Side-chain changes in a nanobody against a DUF2019 domain-containing protein

The target is a DUF2019 domain-containing protein from Eubacteriales: MKDISKIIEDYRNSAVNHWKASCEGDHKTANKYYSRLTKIYKLFLGNREILESVLPQLINDNDYAVQTWASAHSLGLGFMKDEAESRLLFISNLPANEAPSFEAKMTLKVWKDKGTLTF

The starting binder is a nanobody (VHH): QVQLQESGGGLVQAGGSLRLSCAASGRFSEIKSVGWFRQAPGTEREFVAAIYRDDGSTYYADSVKGRFTISIDKAKNTVYLQMNSLKPEDTAVYYCAASKTDLLLGKVDYWGQGTQVTVSS

The predicted pose of the binder on its target:
């Protein structure tokens, strides 16, 4: 059985470091953490109990990179869609030096245009 | 694997135009999105434009909307960036980027080596 606390911590660490690496232009490191986040996304796809135990608290995390990733994954899973859209809209209006506001804006635009997100 | 080769950079006066090309070789059928990023000295690499292979939808950074147009020729596996009304602030190295998933969600699987664009005032 997967450890819920470990999944949450791995997600937080991966989202924070993905954004940090992206800001620094470290594309290898950014892709490493993207891949880790995609593995957790696939775990959510395969296990509703884990999804429901983990994702709601990540959408409400203190860190904007975590919130952005969790909201994007929630949209892709069809889970808590209204809350996820609201979170992305809020983050998209924050200063770019405080939050991944561009990433939130583009995620929301792709979602609204296509009705789906792929990871 | 996929290899990306940019061309078309150069020196142009403000108000001028350039067309960048990105020729892809290898397993291009694996690529879902292709686009352009740019980096000026002392700055972070920034998104410019992207195009999705399946439906042809396009996305642009606000700073280039209305001036730049991205397009794709699927038969030649080549992506183009038409850059009109160029400004000195467009001066940068332009990188072609490709993703098996989605460039706009932060995944870049392949980078080109870059082509210099210099816009003089």
């Amino acid at each position: 059985m997967k450890d819920i606390s470990k999944i949450i911590e791995d997600y937080r660490n991966s989202a924070v470091n993905h954004w940090k690496a992206s800001c620094e232009g470290d594309h290898k490191t950014a892709n490493k953490y993207y891949s880790r986040l995609t593995k957790i996304y696939k775990l959510f796809l395969g296990n509703r109990e884990i999804l429901e135990s983990v994702l709601p608290q990540l959408i409400n995390d203190n860190d904007y990179a975590v919130q952005t990733w969790a909201s994007a994954h929630s949209l892709g899973l069809g889970f808590m869609k209204d809350e996820a859209e609201s979170r992305l809209l809020f983050i998209s209006n924050l200063p770019a030096n405080e939050a991944p506001s561009f990433e939130a804006k583009m995620t929301l635009k792709v979602w609204k245009d296509k009705g789906t997100l792929t990871f | 694997q996929v290899q990306l080769q940019e061309s078309g950079g150069g020196l142009v006066q403000a108000g001028g135009s350039l067309r960048l090309s990105c020729a892809a070789s290898g397993r291009f059928s694996e690529i879902k999105s292709v686009g352009w990023f740019r980096q000026a000295p002392g700055t972070e690499r920034e998104f410019v434009a992207a195009i999705y292979r399946d439906d042809g939808s396009t996305y642009y950074a606000d700073s280039v909307k209305g001036r730049f147009t991205i397009s794709i020729d699927k038969a030649k596996n080549t992506v183009y960036l038409q850059m009109n009304s160029l400004k000195p602030e467009d001066t940068a190295v332009y990188y072609c980027a490709a993703s098996k998933t989605d460039l706009l969600l932060g995944k870049v699987d392949y980078w080109g080596q870059g082509t210099q664009v210099t816009v003089s005032s």

The site is mostly helical. With each chain numbered sequentially, the binder's CDR2 loop gathers Tyr52, Asp55 and Ser57 around target Lys114, while binder Tyr59 lies along the same helix. In CDR3, Leu104 and Leu105 cover target Met106, Thr107, Val110 and Phe119, and binder Lys107 and Val108 meet target Asn31. The framework joins in, with Phe47 against target Phe102 and Asp62 paired with target Lys105.

Every structure and binding outcome here comes from computation rather than experiment. Each trial alters the working design, the best one so far, which is initially the starting nanobody.

Could D55Q boost the binder's affinity for the target? No, predicted binding drops sharply. Asp55 in CDR2 forms a salt bridge with target Lys114, and with glutamine there the binder cannot be placed reliably. Glutamine is longer and neutral, so the charge, the short reach or both may matter.

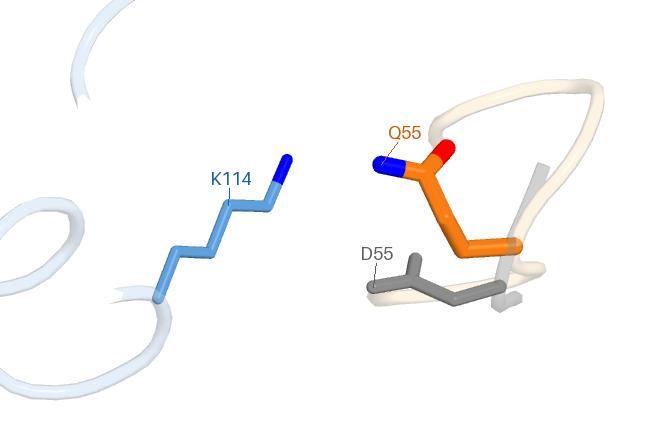
D55Q beside target Lys114, with the old side chain in gray, the new one in orange and the target in blue. In every panel, a dashed line is a polar contact in that particular model; some don't hold up in repeat predictions, and the text doesn't count them.

Is K107G better, worse or the same as the working design? Far worse, by prediction. Lys107 in CDR3 rests against target Asn31 and Tyr34, and the glycine variant has no dependable modelled fit. Removing the side chain gives up that surface and may also loosen the loop.

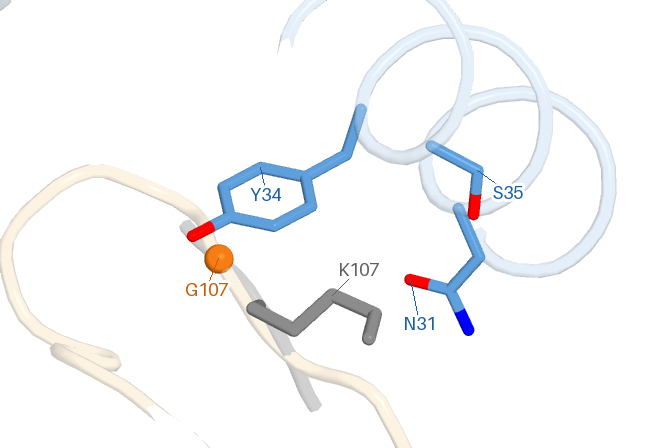
K107G with target Asn31, Tyr34 and Ser35.

Is Y52Q+Y59E+L104F predicted to strengthen or weaken binding? It is predicted to weaken it. Binder Gln52 only grazes target Lys114, where tyrosine made firm contact, and binder Ser57 loses its hydrogen bond to that lysine. Binder Glu59 gains a salt bridge to target Lys109 but trades a hydrogen bond with target Asp113 for a close approach of like charges. Binder Phe104 keeps leucine's partners, so the CDR2 changes are plausible culprits, though neither is isolated.

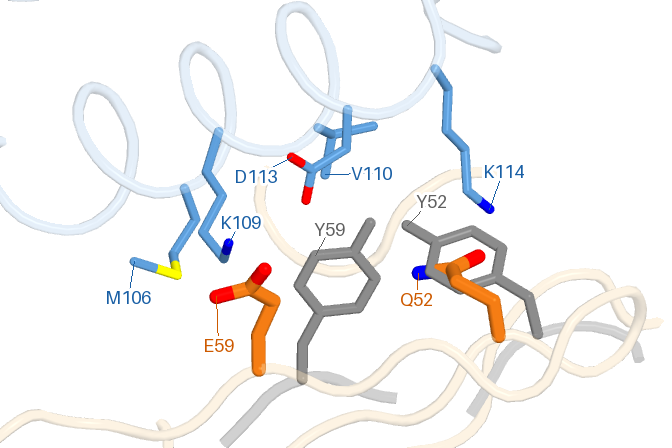
Y59E and Y52Q with target Lys109, Asp113 and Lys114.

Could S57G+L105I+K107Y improve binding? No, predicted binding falls steeply. The substitutions remove the serine hydroxyl that bonds to target Lys114 and reshape the CDR3 side chains facing target Phe119 and Tyr34. The resulting complex is too uncertain to show which change matters.

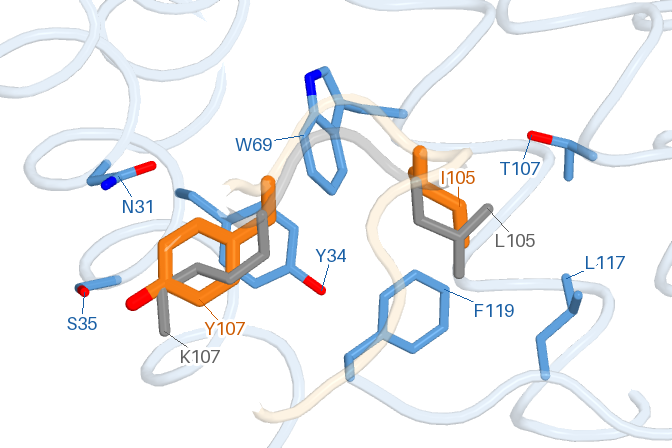
L105I and K107Y with target Asn31, Tyr34, Thr107 and Phe119.

How does L104Y compare with the working design? Predicted binding is about the same, and leucine stays. The tyrosine keeps contact with target Met106 and Val110 and reaches target Thr107. Next door, binder Leu105 exchanges target Thr107 for Trp69 and gains a backbone hydrogen bond to target His18, while binder Lys32 bonds to target Thr118. There seems to be room for a ring, but the added contacts bring no net benefit.

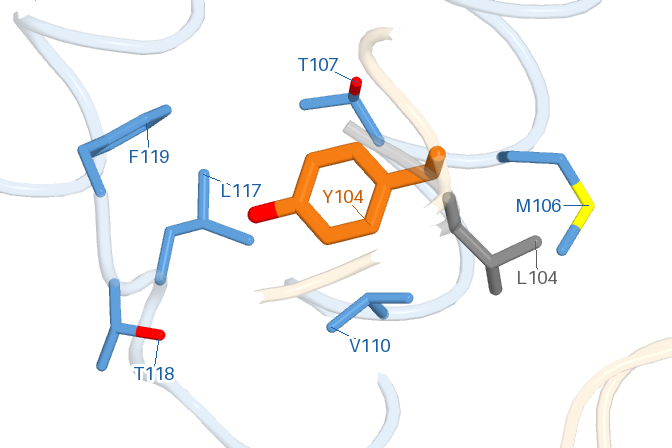
L104Y with target Met106, Thr107 and Val110.

Is Y52V+L105F+K107G expected to strengthen or weaken binding? It is expected to weaken it greatly, leaving no credible placement. The binder loses its ring against target Lys114 and gains one at the position facing target Phe119. K107G was already damaging alone and could be explanation enough.

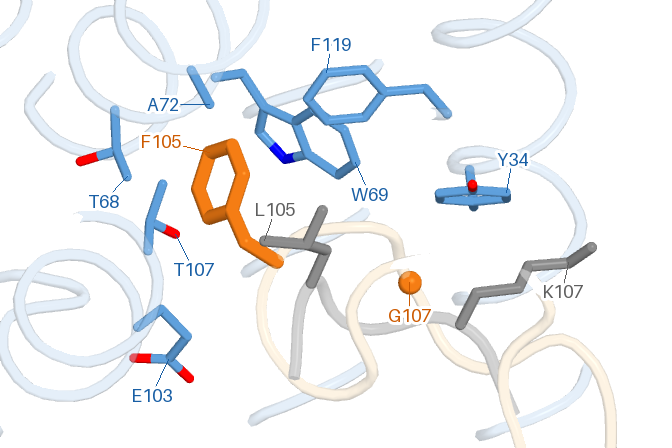
L105F and K107G with target Tyr34, Trp69, Thr107 and Phe119.

Could Y59F+L105S+G106D raise affinity? No, computed affinity falls a great deal. Binder Tyr59 loses the hydroxyl that bonds to target Asp113, and serine offers target Phe119 less nonpolar surface than leucine. Aspartate also adds bulk and charge where binder Gly106 skims target His18, Asn31 and Tyr34. Without a trustworthy complex, any of these could be responsible.

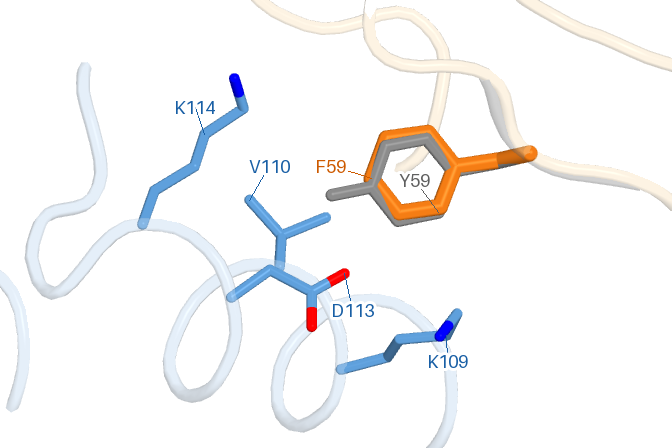
Y59F, laid onto the earlier design's pose, with target Lys109, Val110 and Asp113.

Is Y52D+K107L+V108N better, worse or the same? Worse, in the prediction. Binder Asp52 forms a salt bridge with target Lys114, but the nanobody shifts. Its Leu107 meets target His18 instead of Asn31 and Tyr34, and its Asn108 lacks valine's backbone hydrogen bond to target Asn31. Binder Ser57 also lets go of target Lys114. The new charge pair apparently cannot repay these losses.

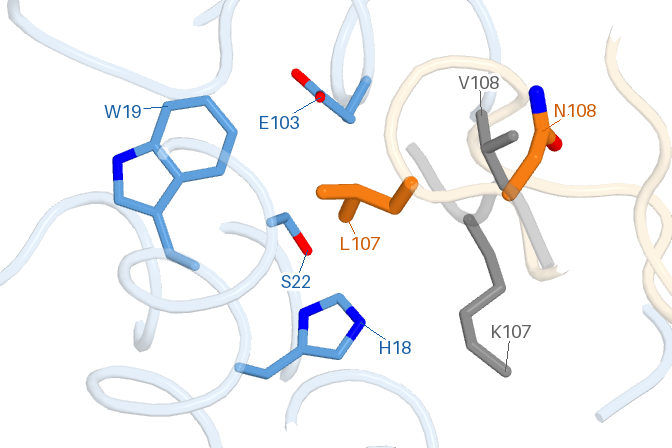
K107L and V108N, with the old binder laid onto the new pose, near target His18, Trp19, Ser22 and Glu103.

Is D54G+Y59R+L105F predicted to strengthen or weaken binding? It is predicted to weaken it severely, with no reliable arrangement of the pair. CDR2 loses an acid near target Lys114 and gains a positive charge near target Lys109, which may suit those lysines poorly. The larger ring in CDR3, where leucine met target Phe119, could also contribute.

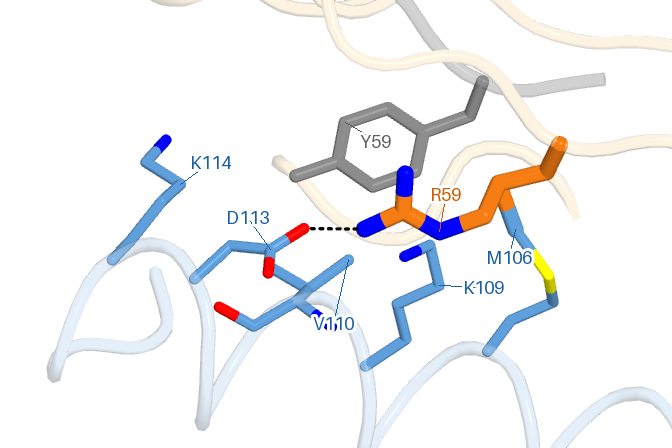
Y59R with target Met106, Lys109, Val110 and Asp113.

Could L105R boost affinity? Yes, predicted binding improves greatly, and this becomes the working design. Leu105 in CDR3 lay against target Thr107 and Phe119, whereas arginine keeps the phenylalanine contact and reaches target Glu103. Its long stem probably preserves nonpolar contact while its positive tip suits the nearby acid, although no salt bridge is modelled there. Elsewhere, binder Asp54 gains a salt bridge to target Lys114, and binder Glu44 moves from target Cys23 to Glu24.

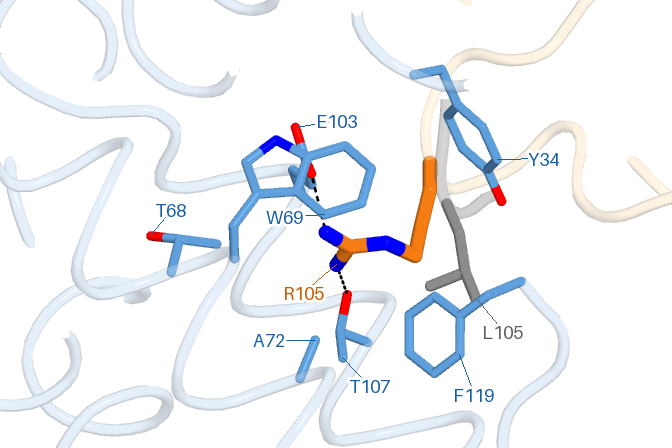
L105R with target Tyr34, Trp69, Glu103, Thr107 and Phe119.

Is Y52L+D55K+V108E better or worse than this working design, or level with it? It is predicted to be far worse. Binder Leu52 and Lys55 only brush target Lys114, so both the ring contact and the Asp55 salt bridge are gone, and the nanobody shifts. Its Arg105 leaves target Phe119, though its Glu108 keeps the backbone bond to target Asn31. Binder Asp102 now pairs with target Lys114, apparently without making up the difference.

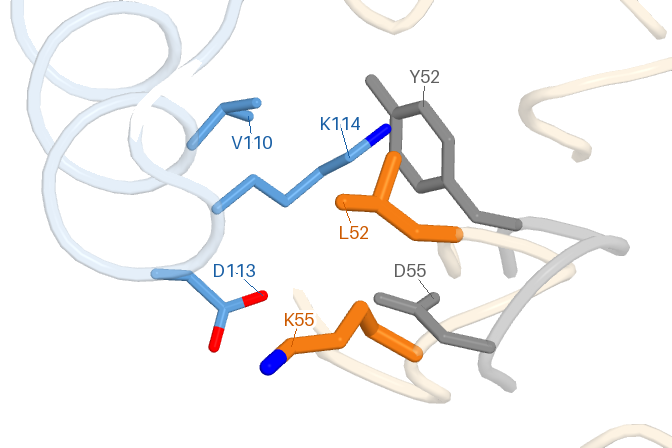
Y52L and D55K with target Val110, Asp113 and Lys114.

Is T101E+K107I+V108T expected to strengthen or weaken binding? It is expected to weaken it sharply. In CDR3, a charge replaces the threonine beside target Thr118 and Phe119, a branched side chain replaces the lysine along target Tyr34, and the valine near target Asn31 turns polar. No convincing fit emerges, so contacts cannot identify the cause.

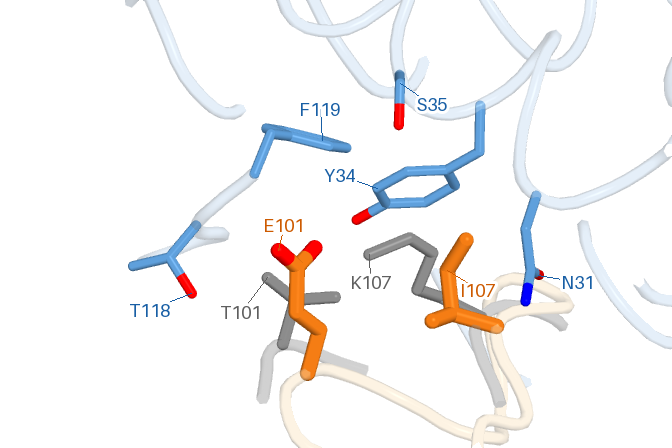
K107I and T101E with target Asn31, Tyr34, Thr118 and Phe119.

Could Y52V+L104M+K107F tighten binding? No, modelled binding is much weaker, and the binder's placement becomes uncertain. Methionine is a mild exchange for the leucine on target Met106. Losing the ring beside target Lys114, or the flexible lysine beside target Asn31 and Tyr34, seems the likelier problem.

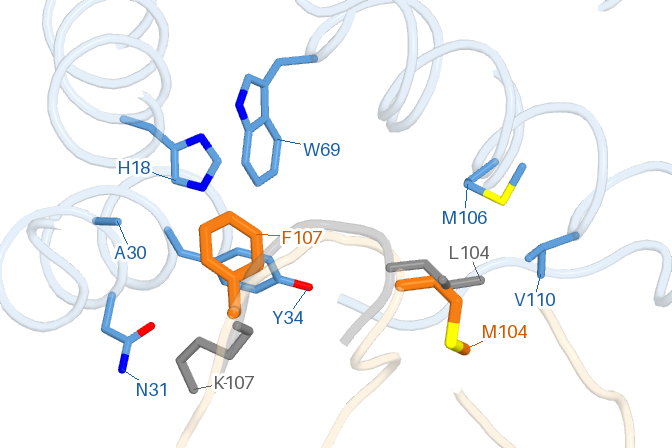
K107F and L104M, laid onto the earlier design's pose, with target Asn31, Tyr34 and Met106.

Does D55Y+T101N+R105E fare better, worse or the same? Far worse in predicted binding, with no dependable complex. The binder gives up an acid paired with target Lys114, alters its contact with target Thr118 and Phe119, and puts a negative charge where arginine met target Glu103. Poor charge matching is a reasonable but untested explanation.

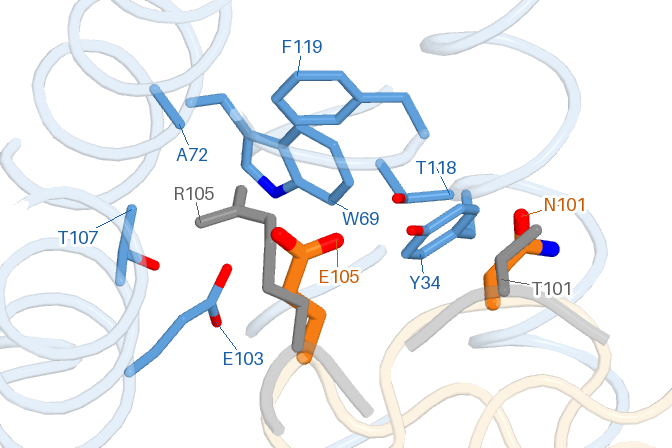
R105E and T101N, laid onto the earlier design's pose, with target Glu103, Thr118 and Phe119.

Is Y52N predicted to strengthen or weaken binding? It is predicted to weaken it greatly. Tyr52 in CDR2 lies against target Lys114, and this substitution alone leaves the binder without a reliable placement. A broad aromatic ring can support a lysine's long side chain in a way that small, polar asparagine probably cannot.

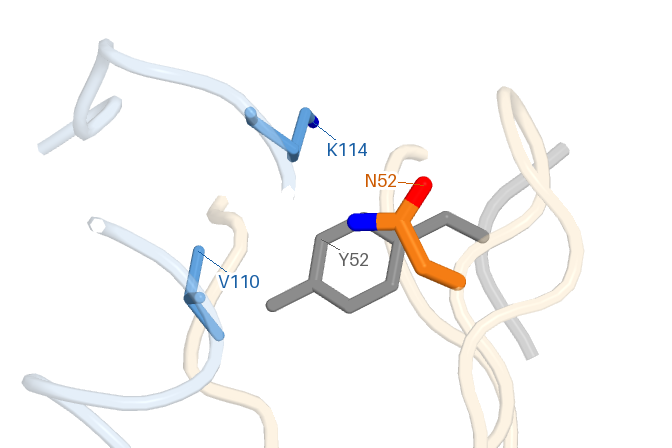
Y52N with target Val110 and Lys114.

Could D55E+D102S+R105I increase affinity? No, a large drop is predicted, and the geometry is unresolved. Glutamate keeps the charge facing target Lys114 but changes its reach, while isoleucine removes the positive charge near target Glu103. Binder Asp102 had only glancing contact with target Tyr34 and Thr118, but the effects cannot be separated.

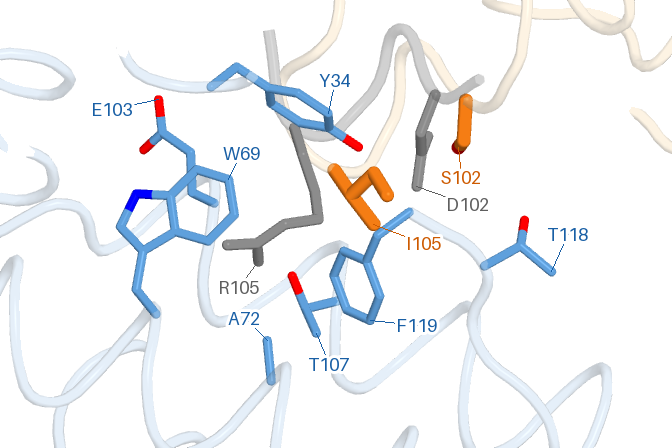
R105I and D102S with target Tyr34, Glu103, Thr118 and Phe119.

Where does Y59F+G106L+V108P stand against the working design? Far below it in predicted binding, with no credible fit. Phenylalanine cannot make tyrosine's hydrogen bond to target Asp113. In CDR3, leucine may crowd a spot that glycine fits, and proline constrains the backbone and removes its amide hydrogen at a position that bonds to target Asn31.

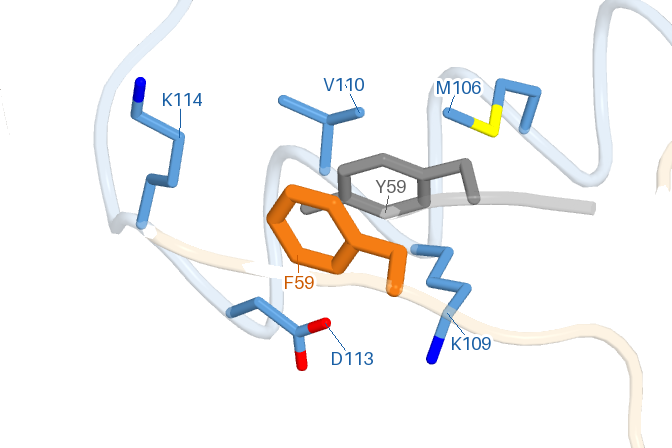
Y59F with target Met106, Lys109, Val110 and Asp113.

Is Y52F+L104Q+R105I expected to strengthen or weaken binding? It is expected to weaken it severely. CDR3 finds new contacts, with Gln104 bonding to the backbone of target Thr118 and binder Ile105 settling against target Thr68 and Trp69. In CDR2, however, Phe52 hardly reaches target Lys114, and binder Asp55 and Ser57 lose their bonds to it. That disruption, perhaps with the loss of arginine, appears to outweigh the gains, even though binder Asp102 picks up the lysine.

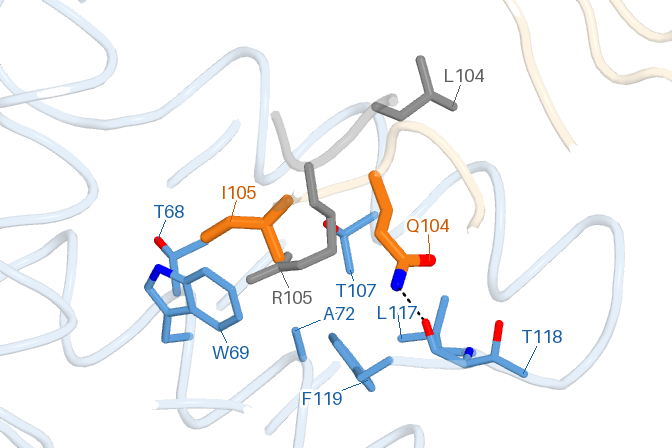
R105I and L104Q with target Thr68, Trp69, Thr107 and Thr118.

Could S57L+Y59L+L104I boost binding? Yes, it is predicted to, and it becomes the working design. Binder Leu57 trades serine's hydrogen bond to target Lys114 for contact with target Val110 and Asp113. Binder Leu59 loses the bond to target Asp113 but still covers target Met106, Lys109 and Val110, and binder Ile104 stays on that methionine. Target Tyr34 also gains a hydrogen bond with binder Thr101 and contact with binder Arg105. Better nonpolar coverage of the helix may explain the gain, but no single substitution can be credited.

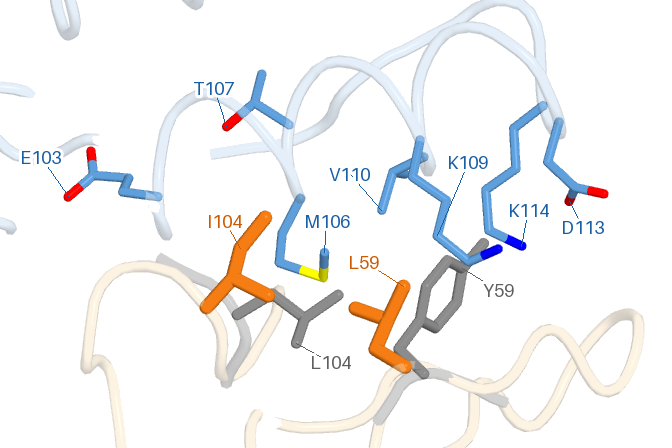
Y59L and L104I with target Met106, Lys109, Val110 and Asp113.

The best design overall carries S57L+Y59L+L104I+L105R, has a confidently modelled interface and is predicted to bind far better than the start: QVQLQESGGGLVQAGGSLRLSCAASGRFSEIKSVGWFRQAPGTEREFVAAIYRDDGLTLYADSVKGRFTISIDKAKNTVYLQMNSLKPEDTAVYYCAASKTDLIRGKVDYWGQGTQVTVSS

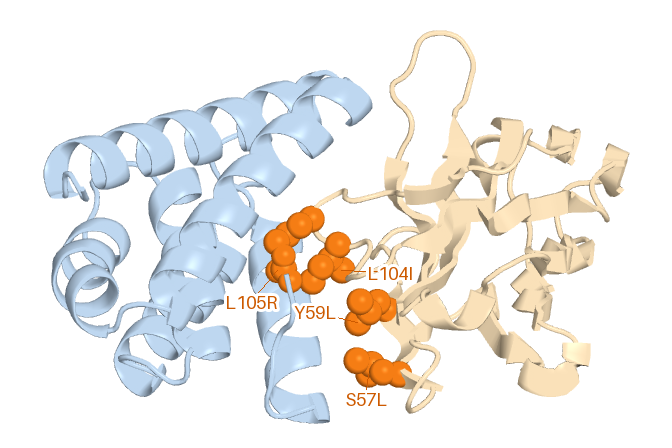
The final complex, with the target in pale blue, the binder in pale orange and the side chains changed by S57L+Y59L+L104I+L105R as orange spheres.

What does this target want from a binder? The predictions favor an aromatic ring and short acids around target Lys114, supplied by binder Tyr52, Asp54 and Asp55, even though Asp55 sits near the like-charged target Asp113. They also favor arginine at binder position 105, the source of the largest gain. In the final model it lies among target Tyr34, Trp69, Glu103 and Phe119, hydrogen-bonds to target Thr107, and bonds through its backbone to target His18.

Along target Met106 and Val110, the predictions favor aliphatic side chains at binder positions 57, 59 and 104, taken as a set, and position 104 also tolerates tyrosine in the starting design. Near target Asn31 and Tyr34, they favor keeping binder Thr101, Lys107 and the backbone hydrogen bond of Val108. Framework Glu44, Phe47, Asp62 and Trp111 complete the modelled interface, but their preferences are untested.

The clearest things to avoid are Y52N, D55Q and K107G, each predicted to be very costly alone. Positive charge facing the target's lysines, an acid at binder position 105, bulk at 106 and proline at 108 also look unfavorable, although that evidence comes only from combined substitutions.